Fitting a helical minibinder to a DUF736 protein

A protein surface made of strands and loops poses a mixed chemical problem. Its exposed hydrophobic side chains are best covered, but the backbone groups between them need hydrogen bonds once water is pushed aside. The site on this DUF736 domain-containing protein is such a surface, with charged residues close by.

The target sequence is: MADLINFIRFNDNGTLAGNIAALDFDFDITGEELNSTNPKAPVYRLYGVSPRGRKIEVGGIWRQTNQSGEEYLQLTAATPSRAFRANLGKFPGQDDDDLMTVIPWS

The starting design, a 78-residue minibinder, is: SAKIEEYVEYVRAYEQFFGAEAVEEIARALREHGRDLAAMERFFDSLERRLAGRDLRAAFQVANLGRNFAEFHRENFQ

Modelled complex:
């Protein structure tokens, strides 16, 4: 596996692992599927790991709908320096739905 | 190639971040040289250097696009 940043890999057991990164932060994340009936709840909760190894909830992934009615996944996370938002997209050139890219808004 | 066009569409998702001119420059390079990993690595490196003095956040993301392209190329053309 290449040394990827800004990616999410979904596991078969309802968890995920990945990375979010920008000029001002770079850390690995994990996540757990949230089976809520609340339509405003995220579909995944996201966790980072503090420098001393403490698992910390940093955000979530939400299912959203664009103006054309197409569904997409949006990621929001707290980072040490700022709130971070991104869209998730398919990793190009693969038919594997388990690997997604993290595409920052800014 | 259909695979190259997939990478072009991925790059187009960054239009809000980079602007249309930069996205089209990258797309043109991909269409012309996308099977040649070394050429694309030189292209991304050159673009990153050009941006580094003006927009470090854009330069960071160009480096990311180059890293992801290397993985894409490995999976599709090796």
């Amino acid at each position: 596996m290449a040394d990827l940043i800004n990616f999410i890999r979904f596991n078969d057991n309802g968890t995920l692992a990945g990375n979010i990164a920008a000029l001002d932060f770079d850390f690995d994340i994990t996540g757990e599927e949230l089976n809520s009936t609340n339509p405003k709840a995220p579909v995944y909760r996201l966790y980072g790991v503090s420098p001393r190894g403490r698992k910390i909830e940093v955000g979530g992934i939400w299912r959203q709908t664009n103006q054309s009615g197409e569904e997409y996944l949006q990621l929001t996370a707290a980072t040490p320096s700022r709130a971070f938002r991104a869209n998730l997209g398919k990793f190009p050139g693969q038919d594997d739905d388990d690997l997604m890219t993290v595409i920052p808004w800014s | 190639s259909a695979k190259i066009e997939e990478y072009v569409e991925y790059v187009r998702a960054y239009e809000q971040f980079f602007g249309a001119e930069a996205v089209e420059e990258i797309a043109r390079a991909l269409r012309e040289h996308g099977r040649d990993l070394a050429a694309m690595e030189r292209f991304f490196d050159s673009l990153e250097r050009r941006l580094a003095g003006r927009d470090l956040r854009a330069a960071f993301q160009v480096a990311n696009l180059g890293r992801n392209f290397a993985e894409f190329h490995r999976e599709n053309f090796q």

Every structure and outcome here is computed, with a prediction standing in for a binding experiment.

The binder meets the target with helices 1 and 4. Helix 1 runs from the target's Pro92 and Gly93 loop along the stretch from Thr101 to Ser106. Helix 4 covers the target's Ala21 to Leu23, its N-terminal residues and Phe91. Each design mutates the best design so far, initially the starting one, and is compared with it.

Here's what Tyr14Gln/Phe72Ser does to this binder: it sharply lowers predicted affinity. Tyr14 on helix 1 normally rests against the target's Ile103 and Pro104, and Phe72 on helix 4 against its Pro92 and Gly93. The variant cannot be placed reliably, but smaller polar side chains probably leave these patches poorly covered.

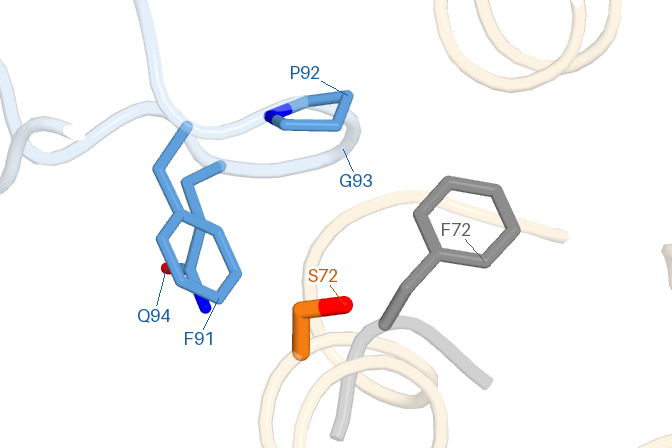
Phe72Ser, with the old side chain in gray, the new one in orange, and target residues Phe91 to Gln94 in blue. Each close-up shows one of several predicted models, with close polar atoms joined by dashes; some don't hold up in repeat predictions, and the text doesn't count them.

Ala2Ser/Arg67Gln is predicted to underperform the best design so far by a wide margin. The binder's Ala2, on helix 1, has no consistent contact, and its Arg67, on helix 4, only grazes the target's Asp3 and Ile5. The variant's position is uncertain, and those slight contacts do not explain the loss.

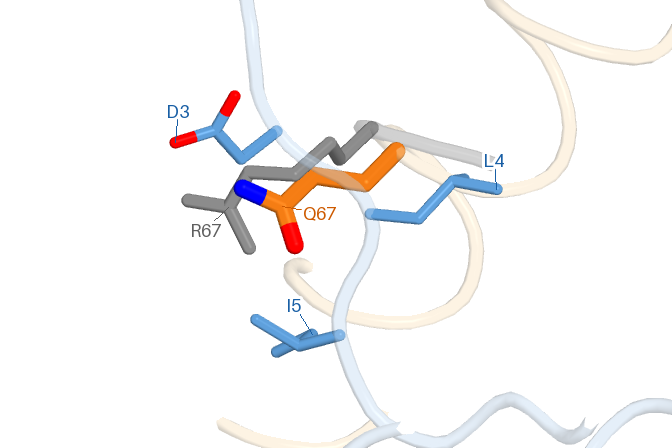
Arg67Gln beside the target's Asp3, Leu4 and Ile5.

The Arg57Asp/Asn76Ser variant shows reduced predicted binding. On helix 4, Arg57 and Asn76 hydrogen-bond to the target backbone at Ser106 and Gly93 respectively, whereas their replacements merely brush the target's Leu23 and Gly93. Removing a positive charge near the target's Arg82 should ease repulsion, but the lost bonds and packing may cost more.

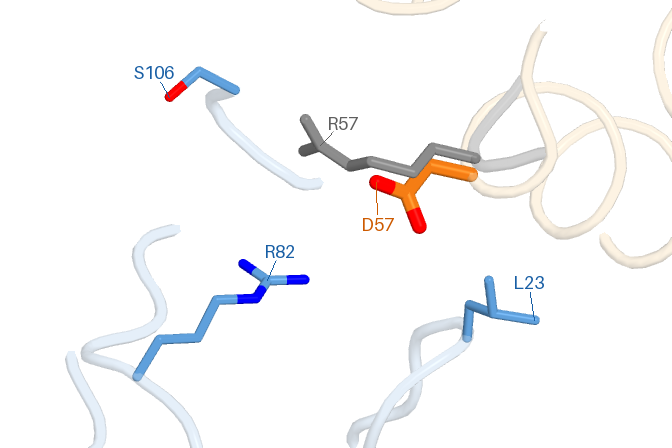
Arg57Asp with the target's Leu23, Arg82 and Ser106.

Glu6Met/Phe60Tyr greatly weakens predicted affinity and leaves no dependable model of the complex. Glu6 on helix 1 bonds to the backbone of the target's Gly93, a job that suits methionine poorly. Phe60 on helix 4 sits among the target's Ile5, Ala21, Ala22 and Leu23, where an added hydroxyl could be costly to bury.

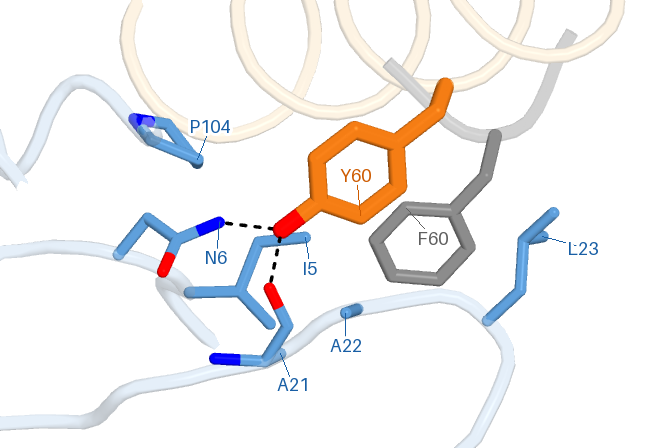
Phe60Tyr with the target's Ile5 and Ala21 to Leu23.

With Tyr7Pro/Leu56Ile, predicted affinity falls steeply. Tyr7 on helix 1 lies against the target's Pro92, and Leu56 on helix 4 against its Leu23. The new contacts are uncertain, but proline removes the aromatic ring and is likely to distort the helix.

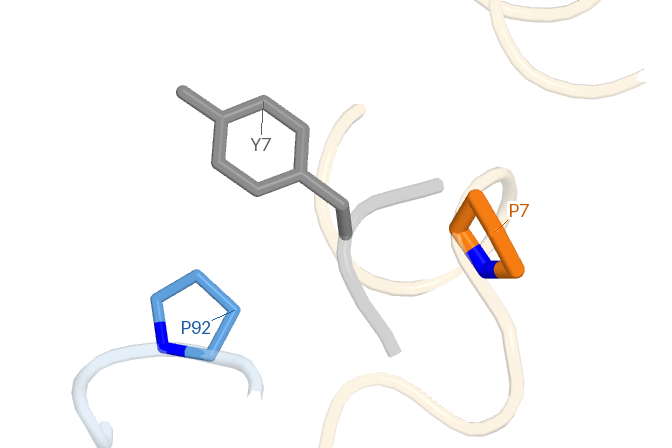
Tyr7Pro near the target's Pro92, with the variant overlaid on the earlier pose.

Leu56Phe/Glu71Asp trails the best design so far badly in computed binding. On helix 4, Phe56 hardly reaches the target's Leu23, which leucine covered. Glu71 lies along the target's Ala2, Leu4 and Phe91, while the shorter aspartate keeps only Leu4. The binder's Tyr10 also loses the target's Ile103, suggesting a looser fit overall.

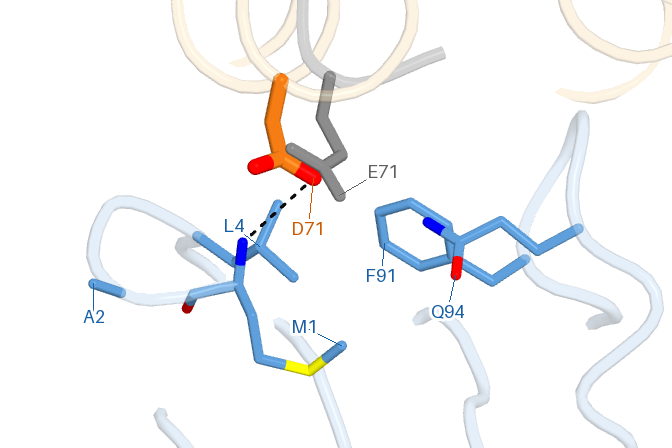
Glu71Asp with the target's Ala2, Leu4 and Phe91.

The Tyr10Phe/Asn68Glu variant shows much weaker modelled binding, with no trustworthy placement. Tyr10 on helix 1 spans the target's Pro92, Thr101 and Ile103, and Asn68 on helix 4 touches its Phe91. Losing the hydroxyl could matter, as could putting a charge against a hydrophobic ring.

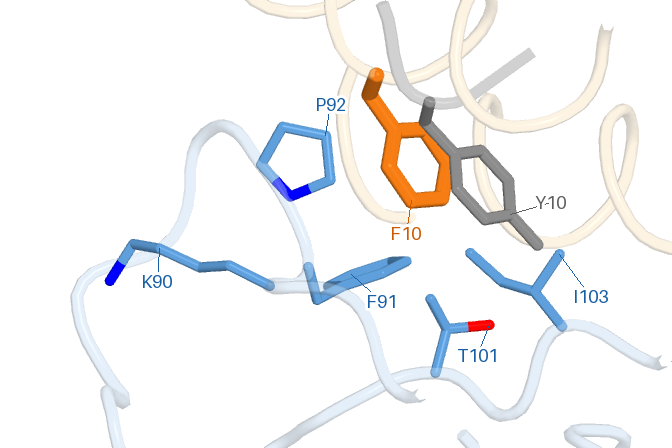
Tyr10Phe with the target's Pro92, Thr101 and Ile103.

Glu6Ile/Asn68Ser severely weakens expected affinity. The binding geometry is unresolved, but isoleucine's side chain cannot replace the hydrogen bond to the target's Gly93, and serine may be too short to reach its Phe91.

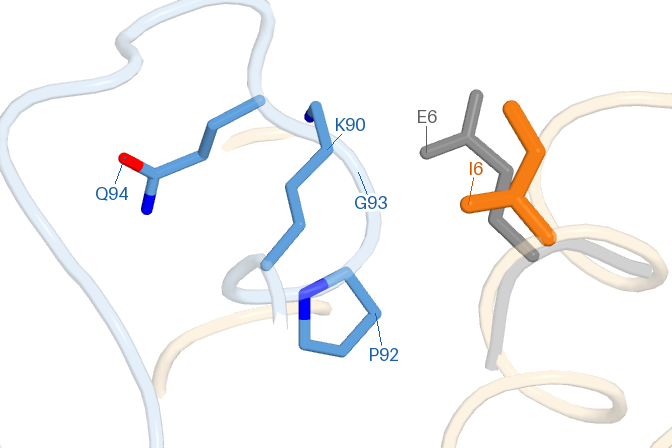
Glu6Ile near the target's Pro92 and Gly93, with the variant overlaid on the earlier pose.

Here's what Tyr10Phe/Asn76His does: it lowers predicted affinity a great deal. It removes the hydroxyl from the ring covering the target's Pro92, Thr101 and Ile103, and replaces the amide bonded to its Gly93. Without a reliable structure, either change could be responsible.

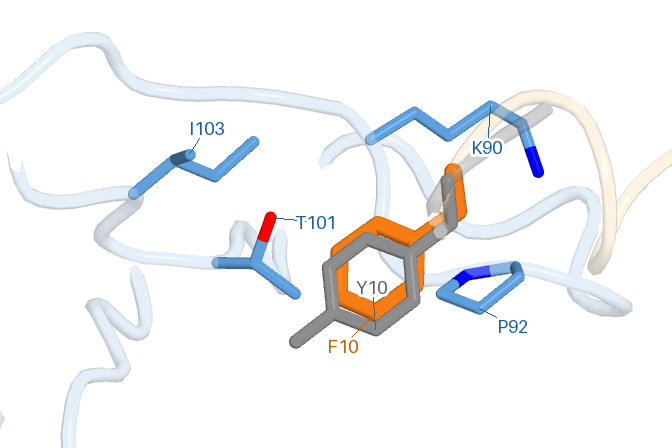
Tyr10Phe near the target's Pro92, Thr101 and Ile103, with the variant overlaid on the earlier pose.

Phe17Ser/Asn76Gln ranks far below the best design so far in predicted binding. Position 17, on helix 1, trades packing against the target's Ser106 for a hydrogen bond to its Pro104 backbone, while position 76 loses its bond to the target's Gly93. The binder shifts, with its Tyr10 leaving the target's Thr101 for Gly89 to Phe91. Its Glu6 loses the Gly93 bond too, and its Ala13 comes off the target's Ile103. The new hydrogen bond apparently cannot compensate.

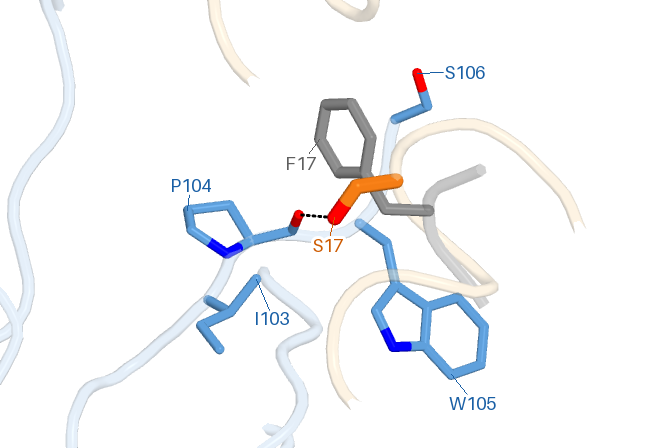
Phe17Ser near the target's Ile103 to Ser106, with the old binder overlaid on the new pose.

The Tyr10Asn/Arg67Lys variant shows greatly reduced predicted binding and cannot be positioned with confidence. Lysine keeps the charge near the target's Asp3, but asparagine is probably too small to bridge its Pro92, Thr101 and Ile103 as tyrosine does.

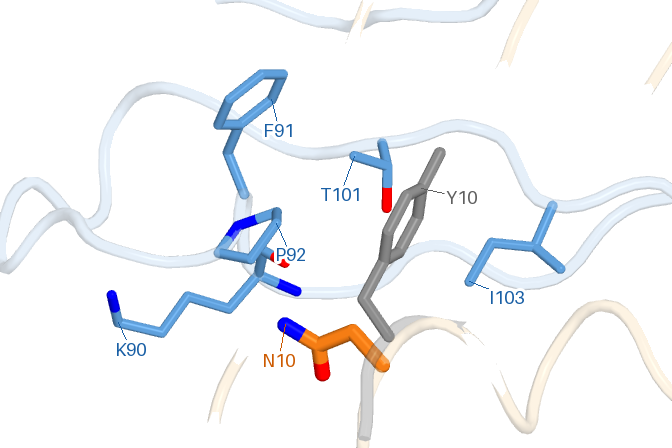
Tyr10Asn near the target's Pro92, Thr101 and Ile103, with the variant overlaid on the earlier pose.

Glu6Ser/Asn64Met improves predicted affinity. The binder's Ser6 keeps the bond to the target's Gly93 and also fits against its Pro92. On helix 4, Met64 touches the target's Ile5 as asparagine did, but offers a more hydrophobic partner. The binder's Tyr14 gains a bond to the target's Val102 backbone, while its Arg57 and Asn76 lose their backbone bonds. Either mutation could supply the gain, and both are carried forward.

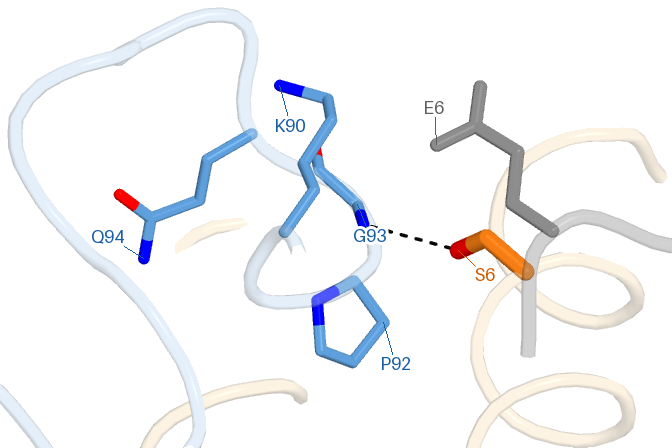
Glu6Ser with the target's Lys90, Pro92, Gly93 and Gln94.

Adding Phe18Leu/Glu75Lys raises predicted affinity. Position 18, on helix 1, makes no lasting contact either way. On helix 4, Glu75 only skims the target's Gln94, whereas lysine forms a salt bridge with its Asp96, perhaps outweighing repulsion from its nearby Arg9. The binder's Leu56 and Met64 gain packing against the target's Leu23 and Asn6 respectively, though its Asn76 slips off Gly93. Both mutations stay.

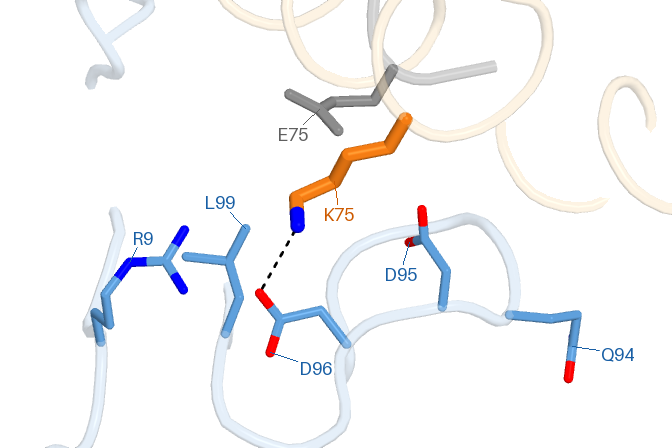
Glu75Lys with the target's Arg9, Gln94 and Asp96.

Gln16Trp/Arg57Phe is predicted to underperform the best design so far. Gln16 on helix 1 hydrogen-bonds to the backbone of the target's Trp105, and tryptophan gives that up for a glancing touch. Phe57 meets the target's Leu23, as arginine already does, and the binder's Met64 loses the target's Asn6. The rings seem to add little, and neither is kept.

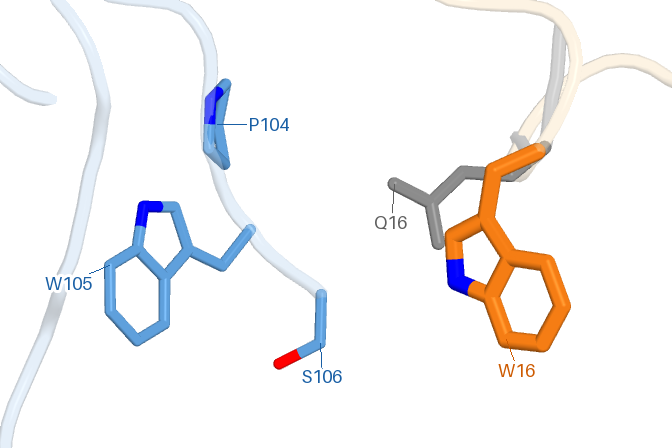
Gln16Trp with the target's Pro104, Trp105 and Ser106.

The Gln61Tyr/Glu71Tyr variant shows improved predicted binding. Where Glu71 now touches only the target's Leu4, tyrosine covers Leu4, Phe91 and Leu99 and hydrogen-bonds to Arg9, using both its hydrophobic and its polar character. Position 61, also on helix 4, goes from no stable contact to light touches on the target's Asn6, Ala21, Ala22 and Pro104. The binder's Arg67 gains a bond to the target's Ala2 backbone, and its Arg74 a salt bridge with the target's Asp3, while its Lys75 loses both its salt bridge and its repulsion. The contacts point toward Tyr71, though it is not tested alone. Both mutations are carried forward.

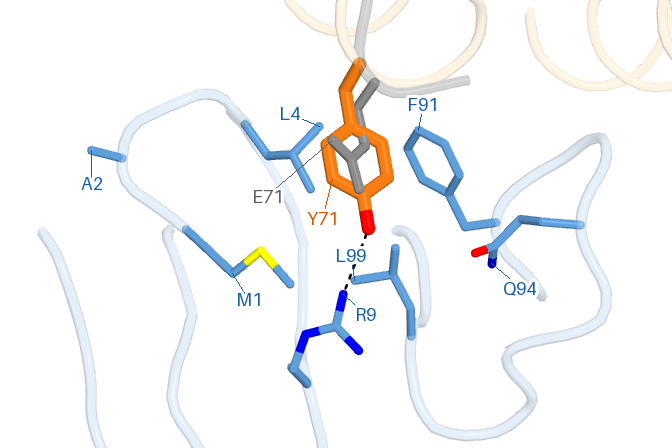
Glu71Tyr with the target's Leu4, Arg9, Phe91 and Leu99.

Tyr10Phe/Met64Tyr strongly weakens computed affinity and is set aside. Phe10 holds the target's Pro92 and Thr101 but loses Ile103. Tyr64 retains methionine's contacts with the target's Ile5 and Asn6, yet its bulk may disturb its neighbours: the binder's Arg67 loses the target's Ala2 and Ile5. The binder's Ser6 also stops packing against the target's Pro92.

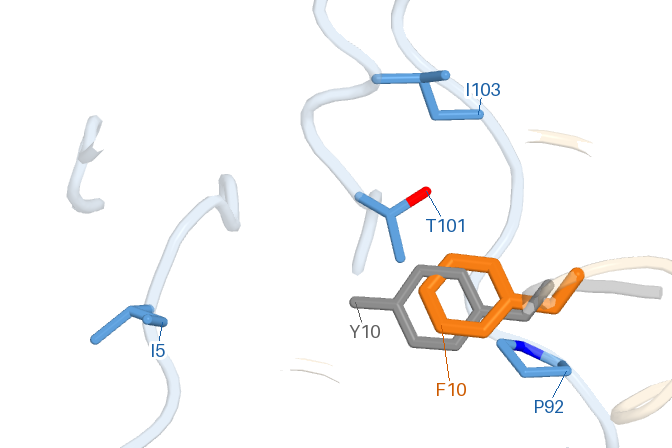
Tyr10Phe with the target's Ile5, Pro92, Thr101 and Ile103.

Here's what Met64His/Asn68Leu does: it lowers predicted affinity. His64 keeps the target's Ile5 but loses Asn6. Leu68 adds the target's Pro92 to existing contacts with Leu4 and Phe91, but gives up asparagine's hydrogen bond to the Ile5 backbone. The binder's Tyr14 and Arg67 lose their backbone bonds too, and its Ser6 loses packing. Although its Phe60 and Tyr71 pick up the target's Ile5 and Met1, extra hydrophobic contact seems not to repay these losses.

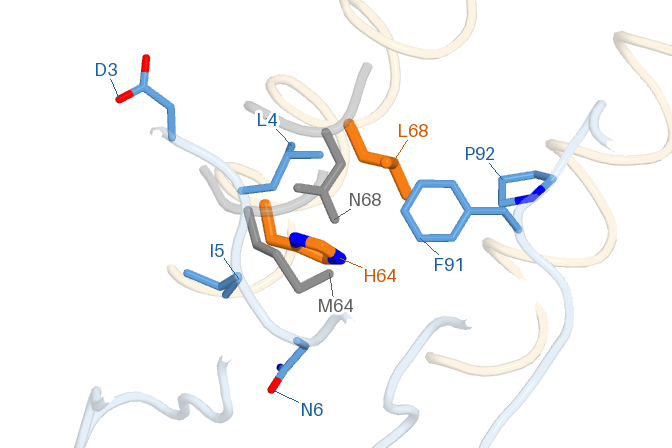
Asn68Leu and Met64His with the target's Leu4, Ile5, Asn6, Phe91 and Pro92.

The best design overall carries Glu6Ser/Phe18Leu/Gln61Tyr/Asn64Met/Glu71Tyr/Glu75Lys. It is predicted to bind far better than the start, with a confidently modelled interface.

Its sequence is: SAKIESYVEYVRAYEQFLGAEAVEEIARALREHGRDLAAMERFFDSLERRLAGRDLRAAFYVAMLGRNFAYFHRKNFQ

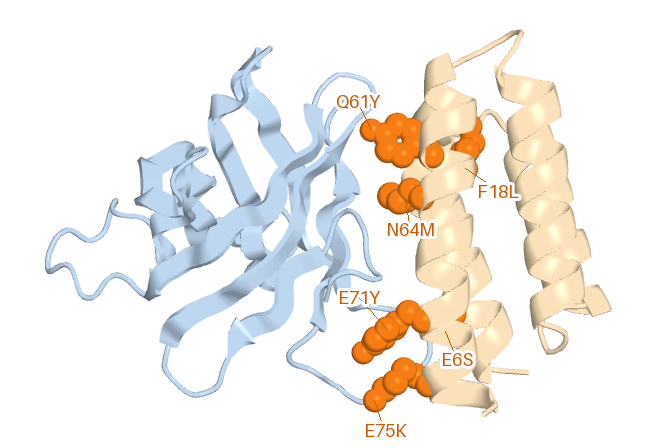
The final complex, with the target in pale blue, the binder in pale orange, and side chains that differ from the start as orange spheres.

For this target, the predictions favor hydrophobic cover interspersed with hydrogen bonds to exposed backbone. On binder helix 1, that means aromatic rings at 7, 10, 14 and 17, facing the target's Pro92 and Thr101 to Ser106. On helix 4, it means Leu56 and Phe60 around the target's Leu23, a flexible hydrophobic side chain at 64 over its Ile5, and Tyr71 and Phe72 around its Phe91. Between these, the binder's Ser6, Gln16, Arg67, Asn68 and Asn76 supply polar partners for the target backbone, and its Arg74 pairs with the target's Asp3.

Because the mutations come in pairs, the preference at any one position is an inference. Still, the predictions argue against shrinking the interface rings, putting proline in helix 1, placing a ring at binder position 64, or trading backbone hydrogen bonds for bulk. They also favor keeping the binder's Tyr10, since every design that replaces it, even with phenylalanine, is predicted to bind far worse.